# Editing a nanobody against the ribonuclease VapC

The target was VapC, a ribonuclease from Hyphomicrobiales. Its binding site was largely helical, including Asp22, His25, Gln26, Leu28, Gln29, Glu32 and Ala71, with Trp36 on a strand and Pro16 and Arg59 in loops.

Target sequence: MRALFDVNALIALFTPDHPRADQTHQWLQQHEESGWATFPLTENGFVRVTSQPSFPQFRPIRDAVSMLDNAIKAGHHAFWPDNISITDAGLFDHAKLHGHRQITDAYLLALAVRNGGRLVTFDKRMTIESVRDAKQDHLIILG

Starting nanobody: DVQLQASGGGSVQAGGSLRLSCVASQNISKMAYIGWYRQVPGSQRERVALIGIIVIDYAGSVEGRFTISRDNAKNSIYLQMNNLKPEDSAVYYCRALLDTPYWGQGTQVTVSS

Predicted structure:
């Protein structure tokens, strides 16, 4: 199953001093043939965070964009369109969304499930219950 | 265990070039994240260049002047260093990630004005 890295996991791949960089690279090496994916929020989130002057390994916007573009061209990459809605009761069990901070993670998991892929995250509290048709193998928690 | 042997250091005048090599005792195709660090006495090791599965990363101070590459058939990684400056003078270490990070012995680079 193709891997959608959330923004934090994607940043770890591009940030050598990140405490989880080695772990995330090892996981990707072991699953390289399954490929990886991005979609608009993860691409935009990566560029926005890494181009902030306070980010420890700060890069100007042009350089952040070039790094991402080079990685897209080097690997088994797919771009997934942002084509689902948090309001879709066929995709989400809204009664099981217990906090406003879970909304983006639930959305990413649903997008991955719809595309026959899996979400890769560092969030040990992430669960599958709010996403219909999600199974445990759709969710990879590193860490 | 992975053993790493770095070579290719030396003395050169500013504007010159050197090519560092690092040979691994195991198949580098299994390594997830490999590259070069450098250290000036009294300082911490600093990242120079790393190559992963989908990412190539350079420190800002060397970008455009240094090029990292890997040759899986020779179990080797390389650092081509062009337009060298006195501030590039350091001991250069190779690092390889397999199950854990492994470090090679350093090779001295000295750039004179």
């Amino acid at each position: 199953m193709r891997a959608l890295f959330d923004v934090n996991a994607l940043i770890a791949l591009f940030t050598p001093d990140h405490p989880r960089a080695d772990q995330t690279h090892q996981w990707l090496q072991q699953h390289e043939e399954s490929g990886w994916a991005t979609f608009p929020l993860t691409e935009n989130g990566f560029v926005r965070v890494t181009s902030q002057p306070s980010f420890p390994q700060f890069r100007p916007i042009r350089d952040a964009v070039s790094m991402l573009d080079n990685a897209i061209k080097a690997g088994h990459h797919a771009f997934w369109p942002d084509n689902i809605s948090i309001t879709d009761a066929g995709l989400f069990d809204h009664a099981k969304l217990h906090g406003h901070r879970q909304i983006t993670d639930a959305y990413l998991l649903a997008l991955a499930v719809r595309n026959g892929g899996r979400l890769v995250t560092f969030d040990k509290r992430m669960t599958i219950e709010s996403v219909r048709d999600a199974k445990q193998d759709h969710l990879i928690i590193l860490g | 265990d992975v053993q790493l042997q770095a070579s290719g250091g030396g003395s050169v005048q500013a504007g010159g070039s050197l090519r560092l090599s690092c040979v691994a005792s195991q198949n580098i195709s299994k390594m997830a994240y490999i590259g070069w660090y450098r250290q000036v006495p009294g300082s911490q090791r600093e990242r120079v260049a790393l190559i992963g599965i989908i990412v190539i990363d350079y420190a800002g101070s060397v970008e455009g002047r240094f090029t990292i590459s890997r040759d899986n058939a020779k179990n080797s990684i390389y650092l081509q260093m062009n337009n060298l400056k006195p501030e590039d003078s350091a001991v250069y270490y190779c690092r390889a990630l397999l199950d854990t990070p492994y470090w090679g012995q350093g090779t001295q680079v000295t750039v004179s004005s």

Every structure and binding effect described here was predicted by computation, not measured. Numbering runs sequentially along each chain, without an antibody scheme. Edited residues belong to the binder and their contact partners to the target. Each mutant was built on and compared with the baseline, the best design up to that point.

## The CDR2 tip and CDR1

The first mutant was I53V+I54E+Y58W. Ile53 had rested against the target's Leu28, Gln29 and Glu32, and Ile54 against Leu28, Trp36 and Ala71, while Tyr58 grazed Arg59. Upon these edits, the complex was predicted to form far less readily. No reliable binding geometry emerged. Burying glutamate among nonpolar side chains was a plausible cause, though not an isolated one.

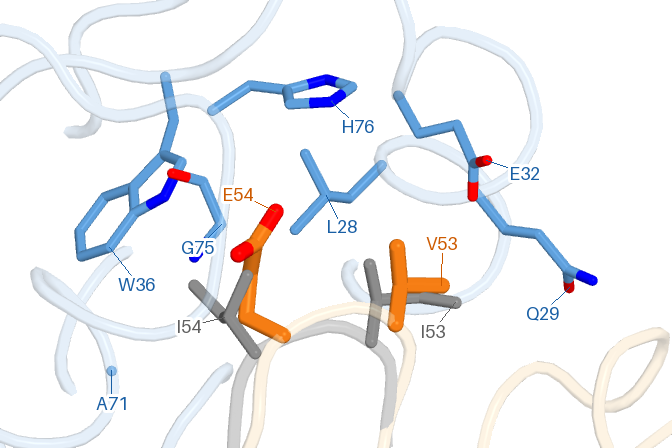
I54E and I53V near the target's Leu28, Glu32 and Trp36, with old side chains gray, new ones orange and target residues blue. Only one of the repeated predictions is pictured each time, with dashes for its possible hydrogen bonds; the description keeps to bonds found in a majority of the models.

In A32W+Y33W+I53T, Ala32 had lain against His25, Gln26 and Gln29, Tyr33 against Pro16 and His25, and Ile53 against Leu28, Gln29 and Glu32. With these edits present, the binder's predicted hold loosened greatly. The model could not place it with confidence, perhaps because adjacent tryptophans crowded the helix.

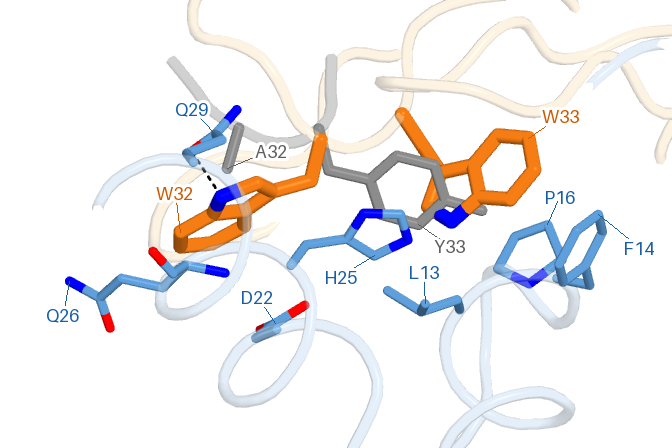
A32W and Y33W beside the target's Pro16, Asp22, His25 and Gln26.

## The edges of the site and the helix face

L50M+P101L changed Leu50, which had contacted Pro16, and Pro101, which had brushed Asp22. The computed effect on binding was an improvement, and this mutant became the baseline. Met50 still met Pro16, and Leu101 had no consistent partner, so the contacts did not explain the gain.

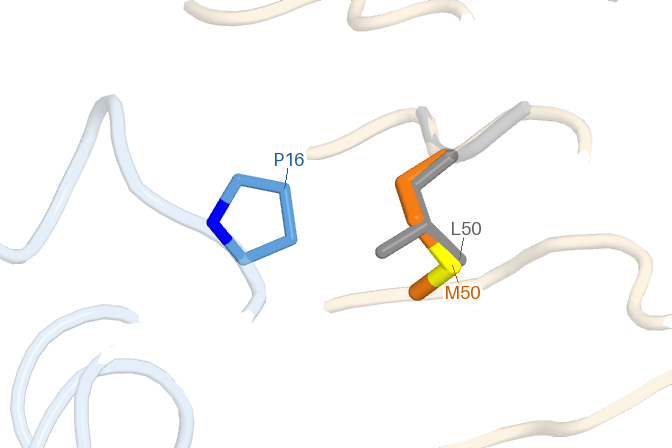
L50M next to the target's Pro16.

S29T+I53K+L97N touched all three CDRs. Ser29 had made a backbone hydrogen bond with Gln29, Ile53 had covered Leu28, Gln29 and Glu32, and Leu97 had leaned on Asp22 and Gln26. The modelled complex formed far less readily. Thr29 kept the bond, Lys53 formed a salt bridge with Glu32, and Asn97 hydrogen-bonded to Asp22. However, their packing on Leu28, Gln29 and Gln26 disappeared, and the binder's Glu63 approached the target's like-charged Asp63. The new polar bonds probably could not repay those costs.

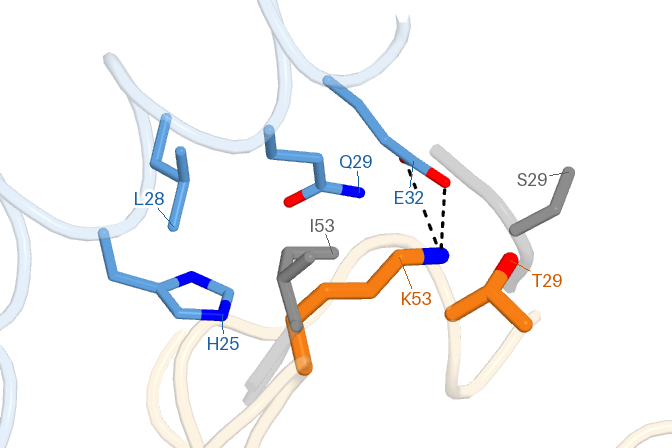
I53K and S29T with the target's His25, Leu28, Gln29 and Glu32.

S29T was then made alone, at the serine with the backbone bond to Gln29. The predicted hold stayed about the same, and the baseline was unchanged. The bond persisted, as suits a contact through the backbone, so this edit was unlikely to have caused the previous loss.

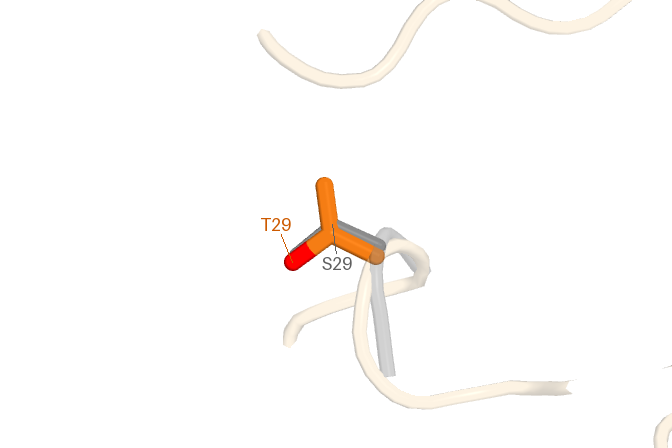
S29T, with no target residue near enough to be drawn.

S29T+G52A+I53V combined that edit with changes to Gly52, which had skimmed His25, and Ile53, which had lain on Leu28, Gln29 and Glu32. The predicted effect was an improvement, and all three edits joined the baseline. Each position kept its partners. The binder's Tyr33 left Pro16 to pack against and hydrogen-bond with Asp22, while its Arg95 lost a salt bridge to Asp22 and its Ala32 lost touch with Gln29. A subtle reseating may have helped, but no single edit could be credited.

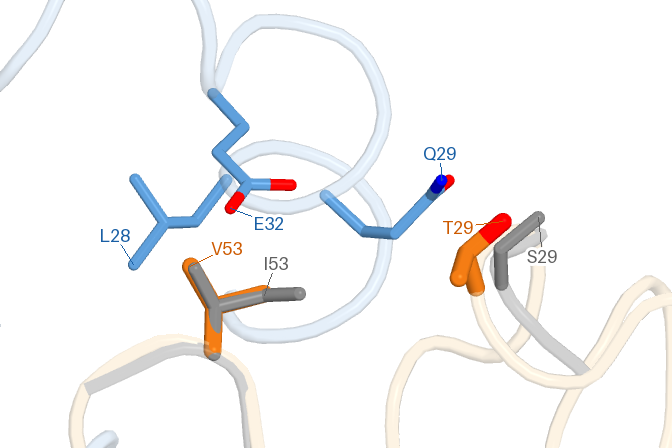
I53V and S29T near the target's Leu28, Gln29 and Glu32.

L97S shortened the CDR3 leucine that had rested on Asp22 and Gln26. Upon this edit, the complex was expected to form far less readily. Ser97 hydrogen-bonded to Asp22 but no longer reached Gln26. The binder's Tyr33 traded Asp22 for the backbone of Leu13, and its Ile54 lost Ala71. Like asparagine earlier, serine seemed a poor replacement for leucine's nonpolar bulk.

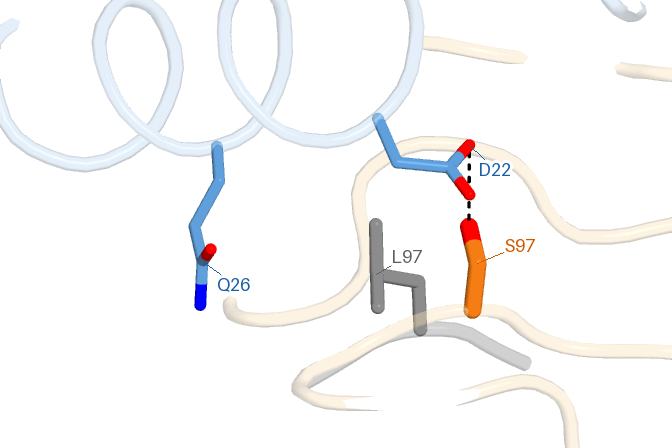
L97S beside the target's Asp22 and Gln26.

## The Trp36 pocket and the neighboring helix

In K30H+Y33K+I54F, Lys30 had lightly touched Gln29, Tyr33 had engaged Asp22 and His25, and Ile54 had sat against Leu28, Trp36 and Ala71. The modelled hold loosened sharply. His30 remained marginal, Lys33 formed a salt bridge with Asp22, and Phe54 additionally reached Leu13 and Phe14. The binder's Arg95 regained Asp22, but its Thr29 lost the bond to Gln29. Either removing the tyrosine ring or overfilling the pocket could have been responsible.

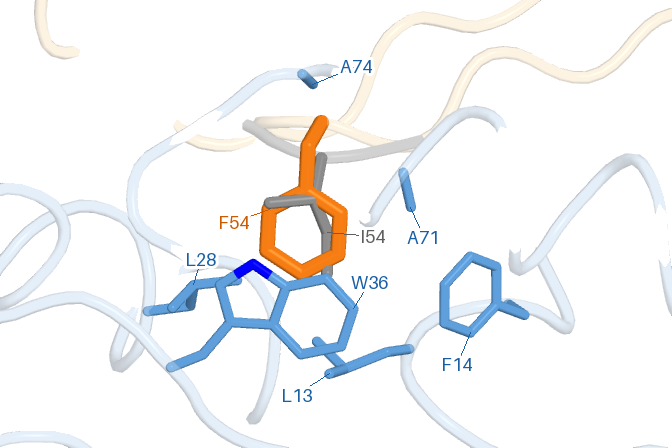
I54F among the target's Leu13, Phe14, Leu28, Trp36 and Ala71.

I54M changed only the isoleucine nestled against Leu28, Trp36 and Ala71. The computed effect on binding was a large reduction. Met54 kept those partners and added Leu13 and Phe14, while the binder's Arg95 paired with Asp22 and its Asp99 made a backbone bond with Gln26. The extra contacts did not account for the loss. Possibly the pocket preferred a compact, branched shape to a longer, flexible one.

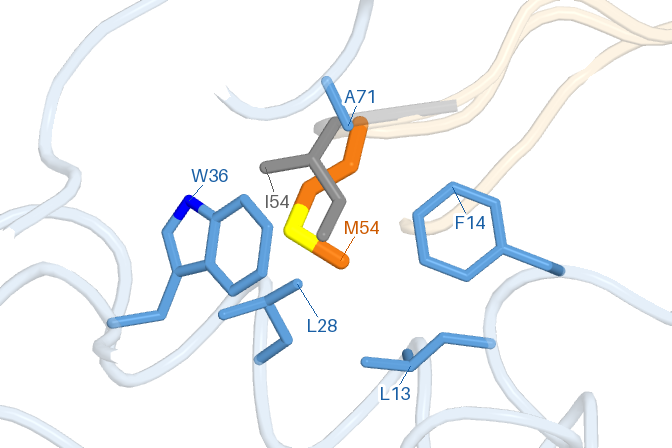
I54M with the target's Leu13, Phe14, Leu28, Trp36 and Ala71.

K30Y+V53Y replaced Lys30, at the fringe of Gln29, and Val53, seated on Leu28, Gln29 and Glu32. Upon these edits, the predicted complex formed far less readily. No dependable arrangement was found. An aromatic ring at 53 may have been too large, although Tyr30 could have contributed.

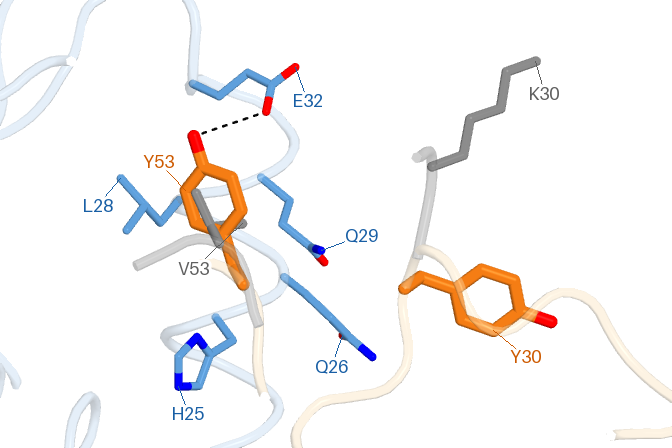
V53Y and K30Y near the target's His25, Leu28, Gln29 and Glu32.

A32S added a hydroxyl to the alanine tucked against His25 and Gln26. With serine present, the predicted hold loosened greatly. Ser32 retained only His25, and the binder's neighboring Tyr33 lost both its bond and its packing with Asp22. This close-fitting spot apparently suited a plain methyl group.

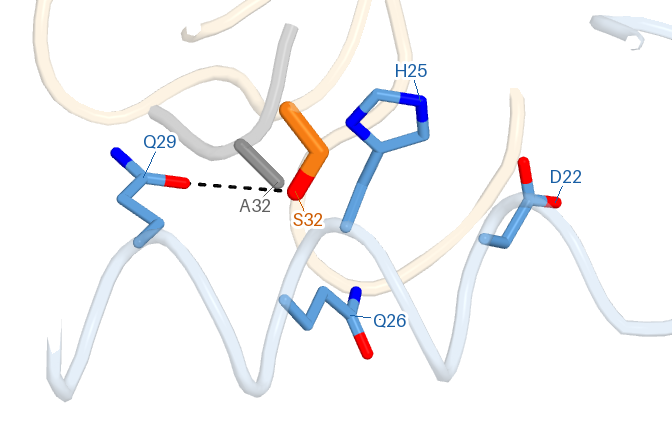
A32S beside the target's Asp22, His25, Gln26 and Gln29.

In M50L+V53S+T100R, Met50 had by now only brushed Pro16 and His25, Val53 had covered Leu28, Gln29 and Glu32, and Thr100 had lacked a regular partner. The computed effect was a reduction, milder than the earlier losses. Leu50 settled on Pro16 and Arg100 grazed Gln26, while Ser53 made only faint contact with Leu28 and Glu32. Thinner packing at 53 was a likely contributor, though reverting position 50 may also have mattered.

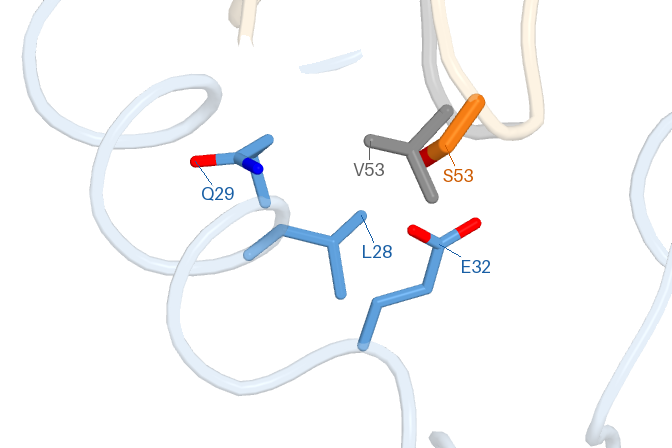
V53S facing the target's Leu28, Gln29 and Glu32.

M50K+I54R+L101I altered Met50, loosely against Pro16 and His25, Ile54, in the Trp36 pocket, and Leu101, just touching Asp22. The modelled complex formed far less readily. The binder's position became uncertain. As with glutamate, a charge at 54 probably suited the nonpolar pocket badly, though Lys50 was also suspect.

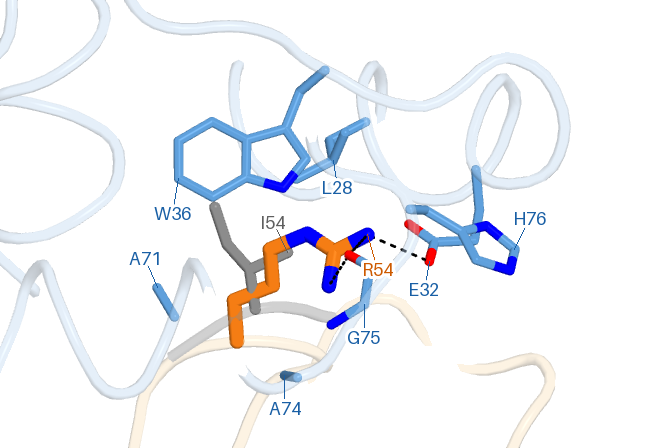
I54R near the target's Leu28, Glu32, Trp36 and Ala71.

## The loops at Pro16 and Arg59

D57Q removed the charge of Asp57, which had lain on Pro16 and formed a salt bridge with Arg59. With glutamine present, the predicted hold was essentially unchanged, and the edit was not kept. Gln57 stayed on Pro16 and hydrogen-bonded to the backbone of Phe14. Either that bond compensated, or the salt bridge had been worth little.

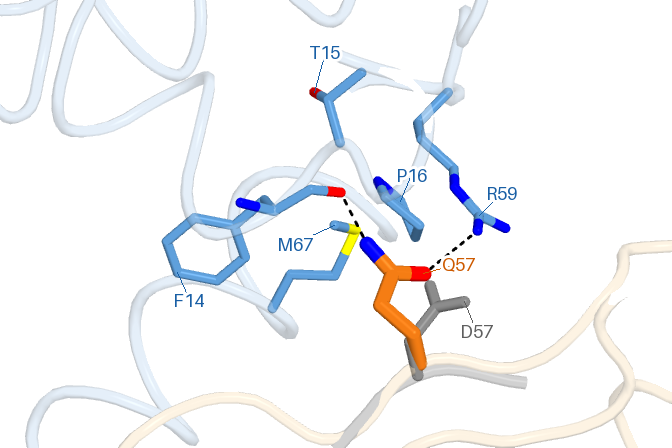
D57Q with the target's Phe14, Pro16 and Arg59.

D57W replaced the same aspartate, with its Pro16 contact and Arg59 salt bridge. The computed effect on binding was an improvement, and the edit was kept. Trp57 packed against Pro16, the binder's Arg47 gained a hydrogen bond to that proline's backbone, and its Val55 reached Leu13. Aromatic rings pair well with proline, and the broader surface probably outweighed the lost charge pair.

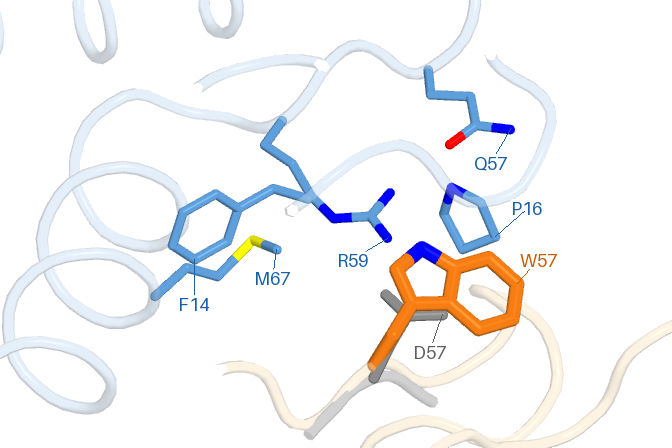
D57W beside the target's Phe14, Pro16, Arg59 and Met67.

## What the target favored

The best design carried S29T+L50M+G52A+I53V+D57W+P101L. It was predicted to bind far better than the starting nanobody, with a confidently modelled interface.

Final nanobody: DVQLQASGGGSVQAGGSLRLSCVASQNITKMAYIGWYRQVPGSQRERVAMIAVIVIWYAGSVEGRFTISRDNAKNSIYLQMNNLKPEDSAVYYCRALLDTLYWGQGTQVTVSS

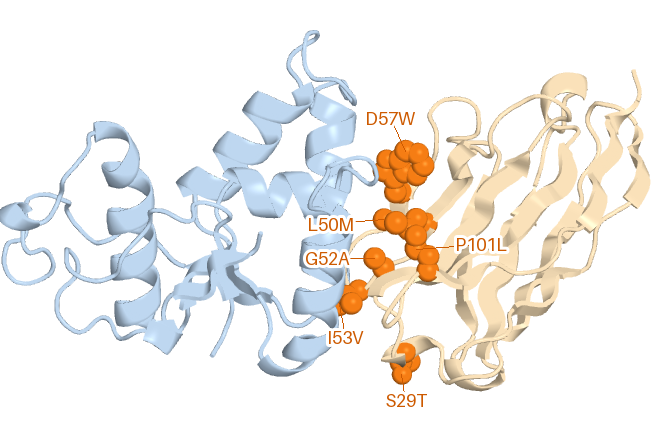
The whole final complex, with the target pale blue, the binder pale orange and side chains that differ from the start as orange spheres.

The predictions favored nonpolar side chains of closely matched size. Single edits gave the clearest evidence for the binder's Ile54 against the target's Leu28, Trp36 and Ala71, its Ala32 against His25 and Gln26, its Leu97 against Asp22 and Gln26, and its Trp57 against Pro16. Combined edits suggested keeping a branched aliphatic residue at 53, over the target's Leu28, and tyrosine at 33, over Asp22 and His25. Backbone hydrogen bonds to the target's Gln26, Gln29 and Arg59 completed the interface, along with the binder's Arg47 at Pro16 and Asp17.

The predictions disfavored polar replacements at binder positions 32 and 97, longer or charged residues at 54 and, less certainly, polar or bulky ones at 53. An added salt bridge or a wider set of contacts did not by itself make a better design.